Substitutions in a nanobody against a Listeria helix-turn-helix protein

The target was a helix-turn-helix protein from Listeria, possibly a single domain of it: MAQRQGFTIITNRVIDDEQLKGADKLVFMAICRYAHNKTRKCHPSRETLMKKAGVSKKPFQTSLTTLEARGYICIERRTSNGLKLSNEYTVMG

The starting nanobody, numbered sequentially along its chain, was: DVQLQESGGGLVQAGGSLRLSCAASGSISSIKSVGWWRQAPGKEREFVARINRDGTIFLADSVKGRFTISIDSAENTLALQMNRLKPEDTAVYYCFAIGEPLYWGQGTQVTVSS

Co-folded model of the target and the binder:
Amino acid sequence: MAQRQGFTIITNRVIDDEQLKGADKLVFMAICRYAHNKTRKCHPSRETLMKKAGVSKKPFQTSLTTLEARGYICIERRTSNGLKLSNEYTVMG
Amino acid sequence: DVQLQESGGGLVQAGGSLRLSCAASGSISSIKSVGWWRQAPGKEREFVARINRDGTIFLADSVKGRFTISIDSAENTLALQMNRLKPEDTAVYYCFAIGEPLYWGQGTQVTVSS
């Protein structure tokens, strides 16, 4: 009996965007992997996202900037009692 | 709960201008970011512009230099000034707000004739 594998759905808009580099698409995919189905929000650590996307720190930061500028994600900083928490990401599309 | 209502759409000739407005009501204190998307018939939705709570502005490349996004926090309204309009700007324009959850308006039609 074959068991269904989990999956992540990526919209054609990001796939078809020829201005995005490969790393940008991989980082977006990693964020989508953690995004809640209804809220489209997630809080994975930067290290978690870098490992999942297979990119190092500098390309990762560049990709976040590109994805935010092109409207694919919204990034919100979080703190609690003065302590920085992982960023909140909202997948826009 | 947040309600968004767009206005200001219509028919305009190429090269003309339109100003869209989006009025927000309800529990708006939780809104982190607001902006505009558009959808032409038979196409995927397309990002147009966004402004974050900290004032940072993002514009799609296709509208840079032509569109300006602004917010009037005293009036709780978001505006999109659209100048030098082209036929390819024809779409339904949706206001959105990023809170918990995402909120969308019902859309306003912009038609740019050649």

All structures and binding outcomes here came from computation, not from experiment.

The first mutant, I98Y/G99Q in the binder's CDR3, ranked far worse than the starting design. I98 had rested against target C74, T90 and M92, and G99 had made a backbone hydrogen bond to target K41. The mutant could not be placed reliably. Crowding by either larger side chain was a possible cause.

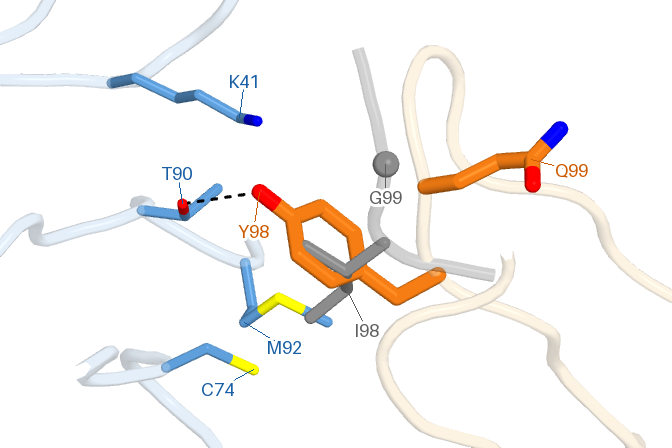
I98Y/G99Q near target K41, C74, T90 and M92, with old side chains in gray, new ones in orange and target residues in blue. Here and below, any dashes link polar atoms that lie close in one sampled model; a bond that most other predictions lack is treated as absent in the text.

S33E/R50G, in CDR1 and CDR2, was predicted to destabilize the complex severely. Binder S33 had only grazed target C74, while R50 had leaned on it and formed a salt bridge with target E68. No dependable binding mode emerged. Removing the arginine and adding an acid could each have disfavored this site near E68.

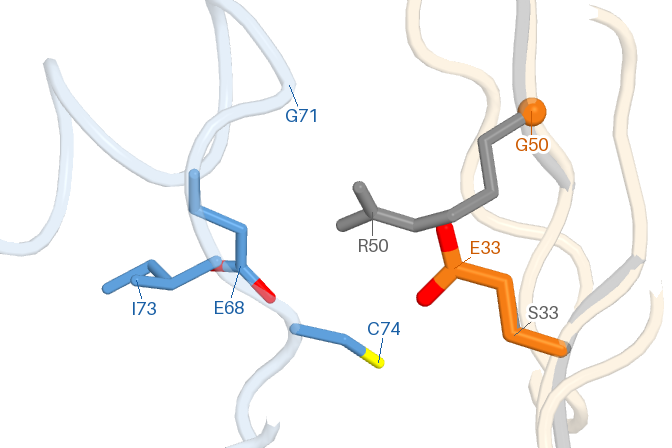
R50G/S33E laid onto the earlier design's pose, with target E68, G71, I73 and C74.

With G99E alone, the modelled interaction got weaker. Glycine had hydrogen-bonded to target K41 through its backbone, whereas the glutamate mutant had no well-defined position. Opposite charges were evidently not enough in this loop, perhaps because it relied on glycine's flexibility.

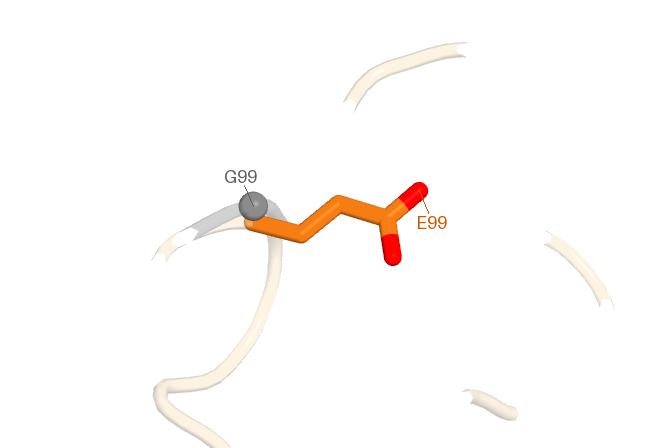
G99E, with no target residue close enough to be drawn.

F58W/I98V came out ahead in the prediction and became the best design so far. In CDR2, tryptophan covered target helix residues E68 and A69, as phenylalanine had. Valine kept contact with target T90 and M92 but withdrew from C74. A broader ring, an easier fit in CDR3, or both may have helped.

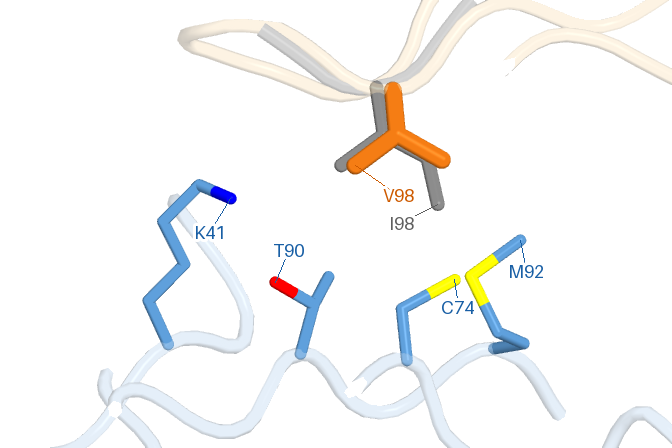
I98V beside target K41, C74, T90 and M92.

E100S, in CDR3, left the ranking about the same and was not kept. The glutamate had lain against target K41 but also near the like-charged E88. Serine only brushed K41, and binder V98 reached target C74. Lost contact may have offset relief from repulsion.

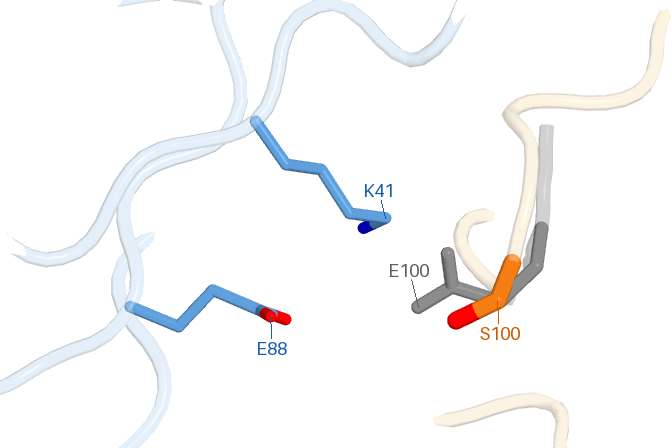
E100S with target K41 and E88.

The CDR3 mutant F96W/G99L fell far behind in the prediction. Binder F96 had touched target M92 and G99 had bonded to K41, but now the binding geometry was uncertain. Both substitutions added bulk, and neither could be blamed separately.

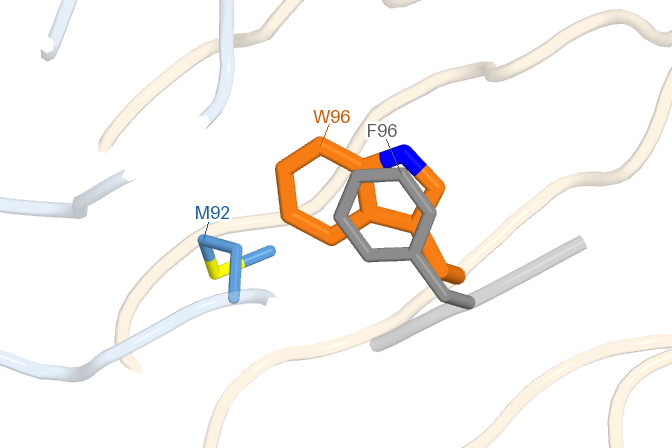
F96W beside target M92.

G99P/L102Y also ranked much worse, with no trustworthy placement. Binder L102, in CDR3, had sat against target T90 and M92. Proline restricts the backbone and lacks an amide hydrogen, which might have disrupted the bond from position 99 to target K41, although the larger tyrosine could also have interfered.

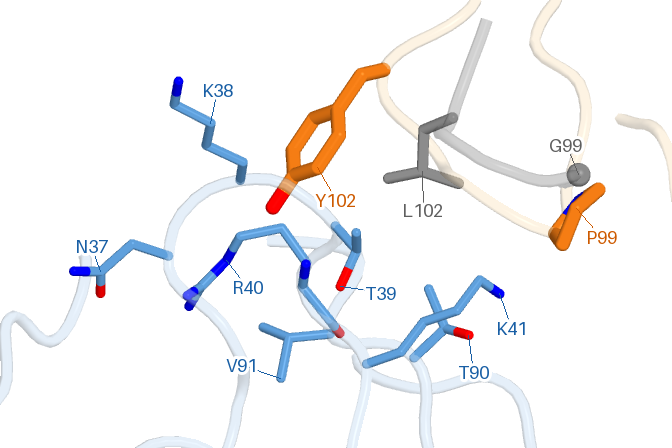
L102Y/G99P laid onto the earlier design's pose, with target residues including K41, T90 and V91.

F96A/E100A made little difference to the modelled interaction and was set aside. A96 gave up the contact with target M92, while A100 barely reached target K41 and carried no charge to oppose E88. Either both original side chains were dispensable or their removal had offsetting effects.

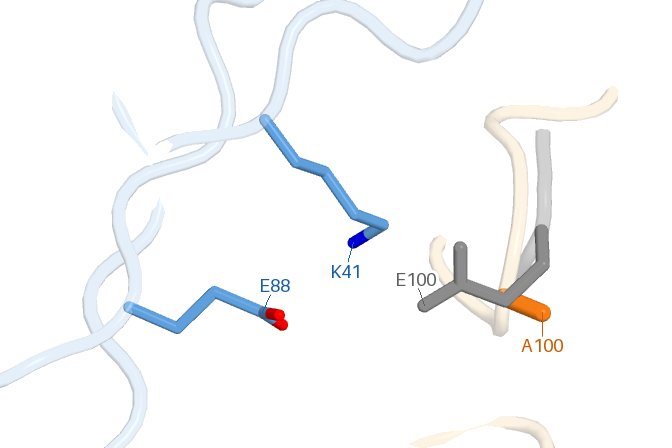
E100A with target K41 and E88.

D54Y/E100S was predicted to stabilize the complex and became the best design so far. In CDR2, D54 had made no lasting contact, whereas tyrosine lightly touched target E76. S100 again skimmed target K41, and V98 reached C74. Since E100S alone had been neutral in the same background, the gain pointed to D54Y, possibly through removal of a negative charge near E76.

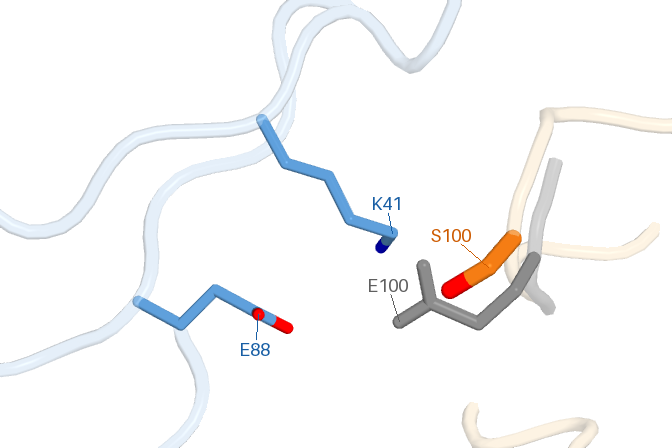
E100S beside target K41 and E88.

Y54R/S100Q ranked about level and was not adopted. Arginine made no persistent contact despite the nearby target E76, while glutamine lay more fully against target K41 than serine had. Salt bridges from binder K32 to target E88 and from binder R53 to target E76 disappeared, so gains and losses may have balanced.

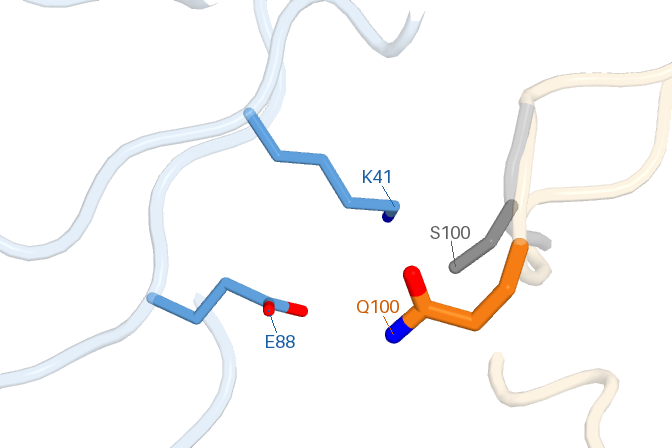
S100Q with target K41 and E88.

With W58N, the modelled interaction became much weaker. Tryptophan had spanned target E68 and A69, but asparagine reached only A69. Binder R50 traded its E68 salt bridge for hydrogen bonds to the target backbone at E68 and I73. Binder D61 gained a salt bridge with target R70, while the K32 bridge to target E88 and the V98 contact with target C74 were lost. The new polar contacts apparently could not replace a broad aromatic face against the helix.

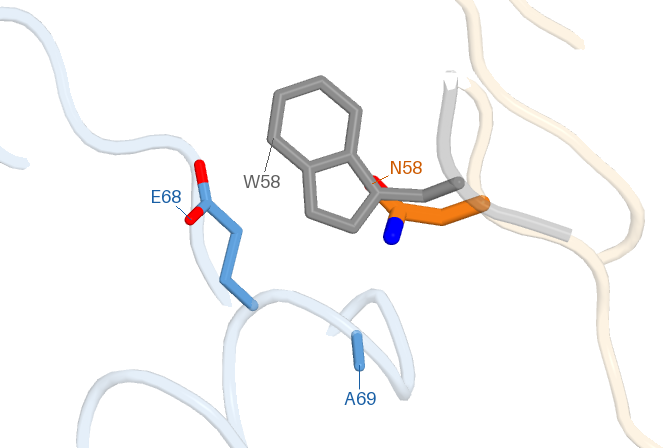
W58N beside target E68 and A69.

N52V, in CDR2, was predicted to destabilize the complex greatly. Asparagine had only brushed target E76, and valine made no stable contact. Binder K32 and R53 lost their salt bridges to target E88 and E76, and V98 left target T90, although D61 paired with target R70. So light a direct contact hardly explained the drop; asparagine may have supported the loop's shape.

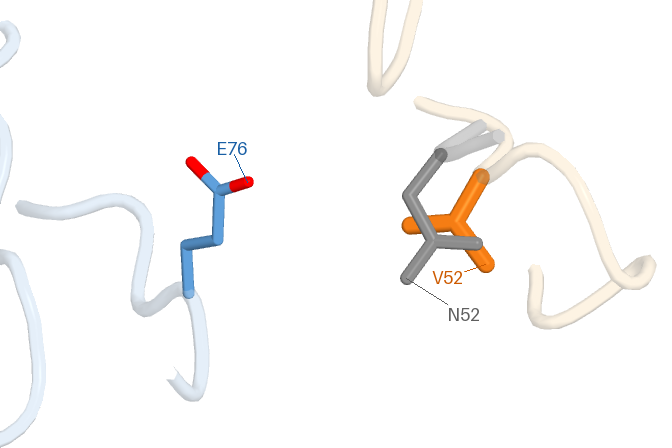
N52V beside target E76.

G99E/P101A ranked better and became the best design so far. E99 kept the backbone hydrogen bond to target K41. Binder P101 had skimmed target K38 and T39, whereas alanine settled against T39. G99E alone had been unfavorable in the starting design, so removing proline may have freed CDR3 to accommodate it, though the substitutions adopted in between could also have mattered.

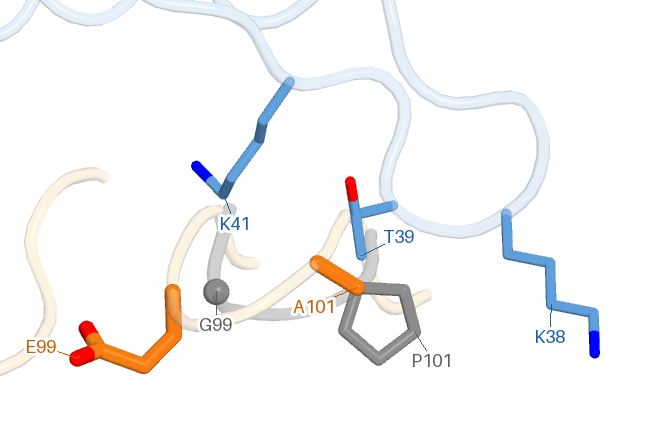
P101A/G99E with target K38, T39 and K41.

S100D had no clear effect on the prediction and was dropped. Aspartate, like serine, only grazed target T39 and K41. It formed no salt bridge with the lysine, consistent with a peripheral position indifferent to charge.

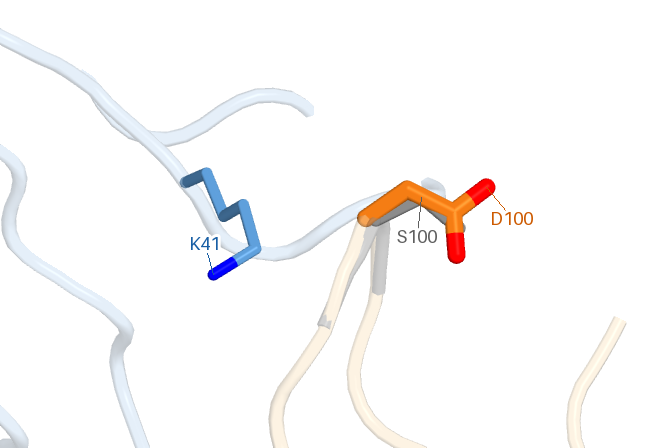
S100D beside target K41.

The modelled interaction got stronger with F96H, which became the best design so far. Histidine lay against target M92, as phenylalanine had. Binder R50 exchanged its salt bridge with target E68 for a hydrogen bond to the backbone of I73, L102 gained contact with target R40, and A101 lost its close fit to target T39. The smaller, more polar ring may have let the surrounding interface settle differently.

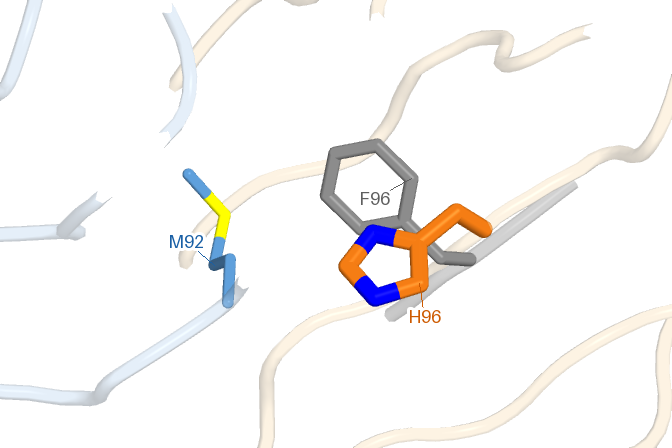
F96H beside target M92.

Y54H ranked about the same and was not retained. By then the tyrosine was hydrogen-bonded to target E76, while histidine had no regular partner. That bond therefore seemed to contribute little, fitting the idea that losing the original aspartate had mattered more.

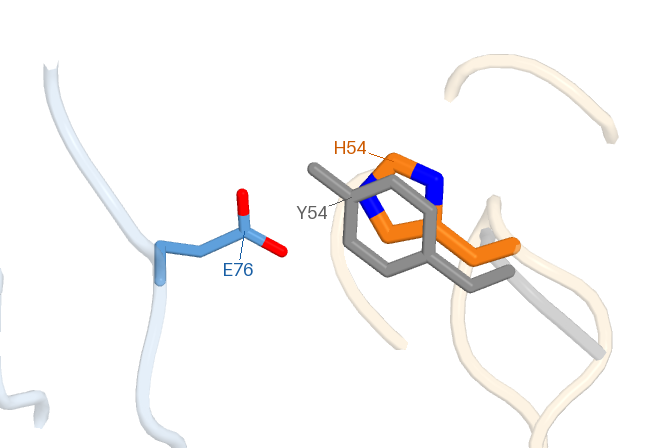
Y54H beside target E76.

V98I came out far behind in the prediction. Both side chains touched target C74, T90 and M92, but the surroundings shifted. Binder R50 lost target I73 and M92 and returned to E68, and W58 lost target A69. New contacts from binder R45 to target R13 and from A101 to target T39 did not compensate. One extra methylene in a snug site may have displaced the binder.

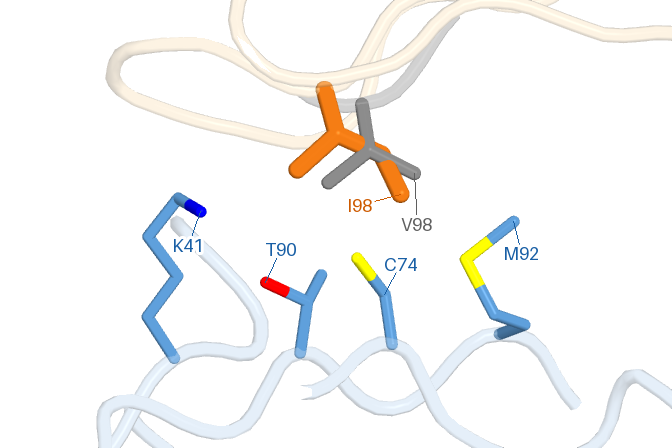
V98I with target K41, C74, T90 and M92.

L102V left the modelled interaction essentially unchanged and was not kept. Leucine had rested on target R40 and M92, whereas the shorter valine made only glancing contacts with T39, R40, T90 and V91. Close packing here appeared optional.

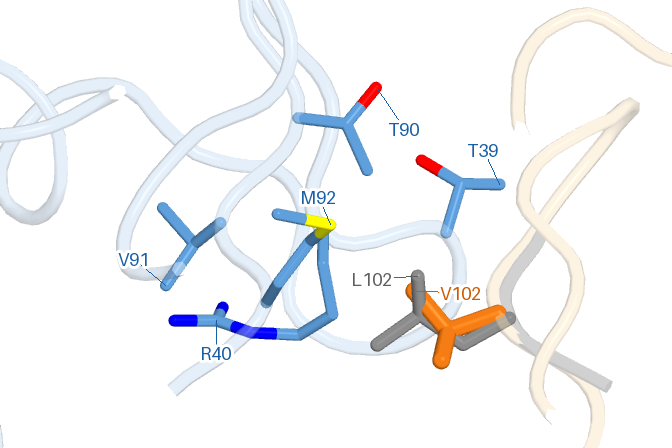
L102V with target T39, R40, T90, V91 and M92.

The best design overall carried D54Y/F58W/F96H/I98V/G99E/E100S/P101A. It ranked far better than the start, and its interface was predicted with confidence.

Its sequence was: DVQLQESGGGLVQAGGSLRLSCAASGSISSIKSVGWWRQAPGKEREFVARINRYGTIWLADSVKGRFTISIDSAENTLALQMNRLKPEDTAVYYCHAVESALYWGQGTQVTVSS

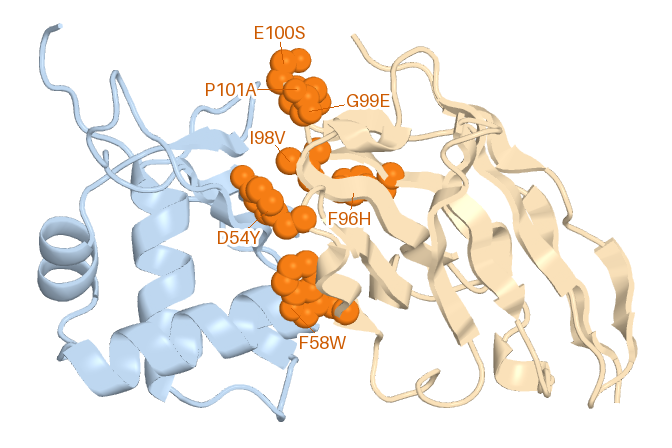
The final complex, with the target in pale blue, the binder in pale orange and side chains that differ from the start as orange spheres.

The predictions favored a compact fit against the target's strand residues C74, T90 and M92, with valine rather than isoleucine at binder position 98 and histidine rather than phenylalanine at 96. They also favored a broad aromatic side chain at 58 over target E68 and A69. Untested framework residues extended this surface, with W37 against target R13 and M92 and F47 against R70 and G71.

Around these contacts, the best model paired binder K32, R53 and D61 with target E88, E76 and R70, and used hydrogen bonds from R50 to the target's I73 backbone and from the backbone at 99 to target K41. The predictions favored keeping N52 and R50 and replacing the aspartate at 54, while position 100 accepted varied side chains and 102 tolerated valine. They argued against a small polar residue at 58, extra bulk at 98, and replacing G99 while P101 remained, since every such mutant ranked worse, although most carried a second substitution.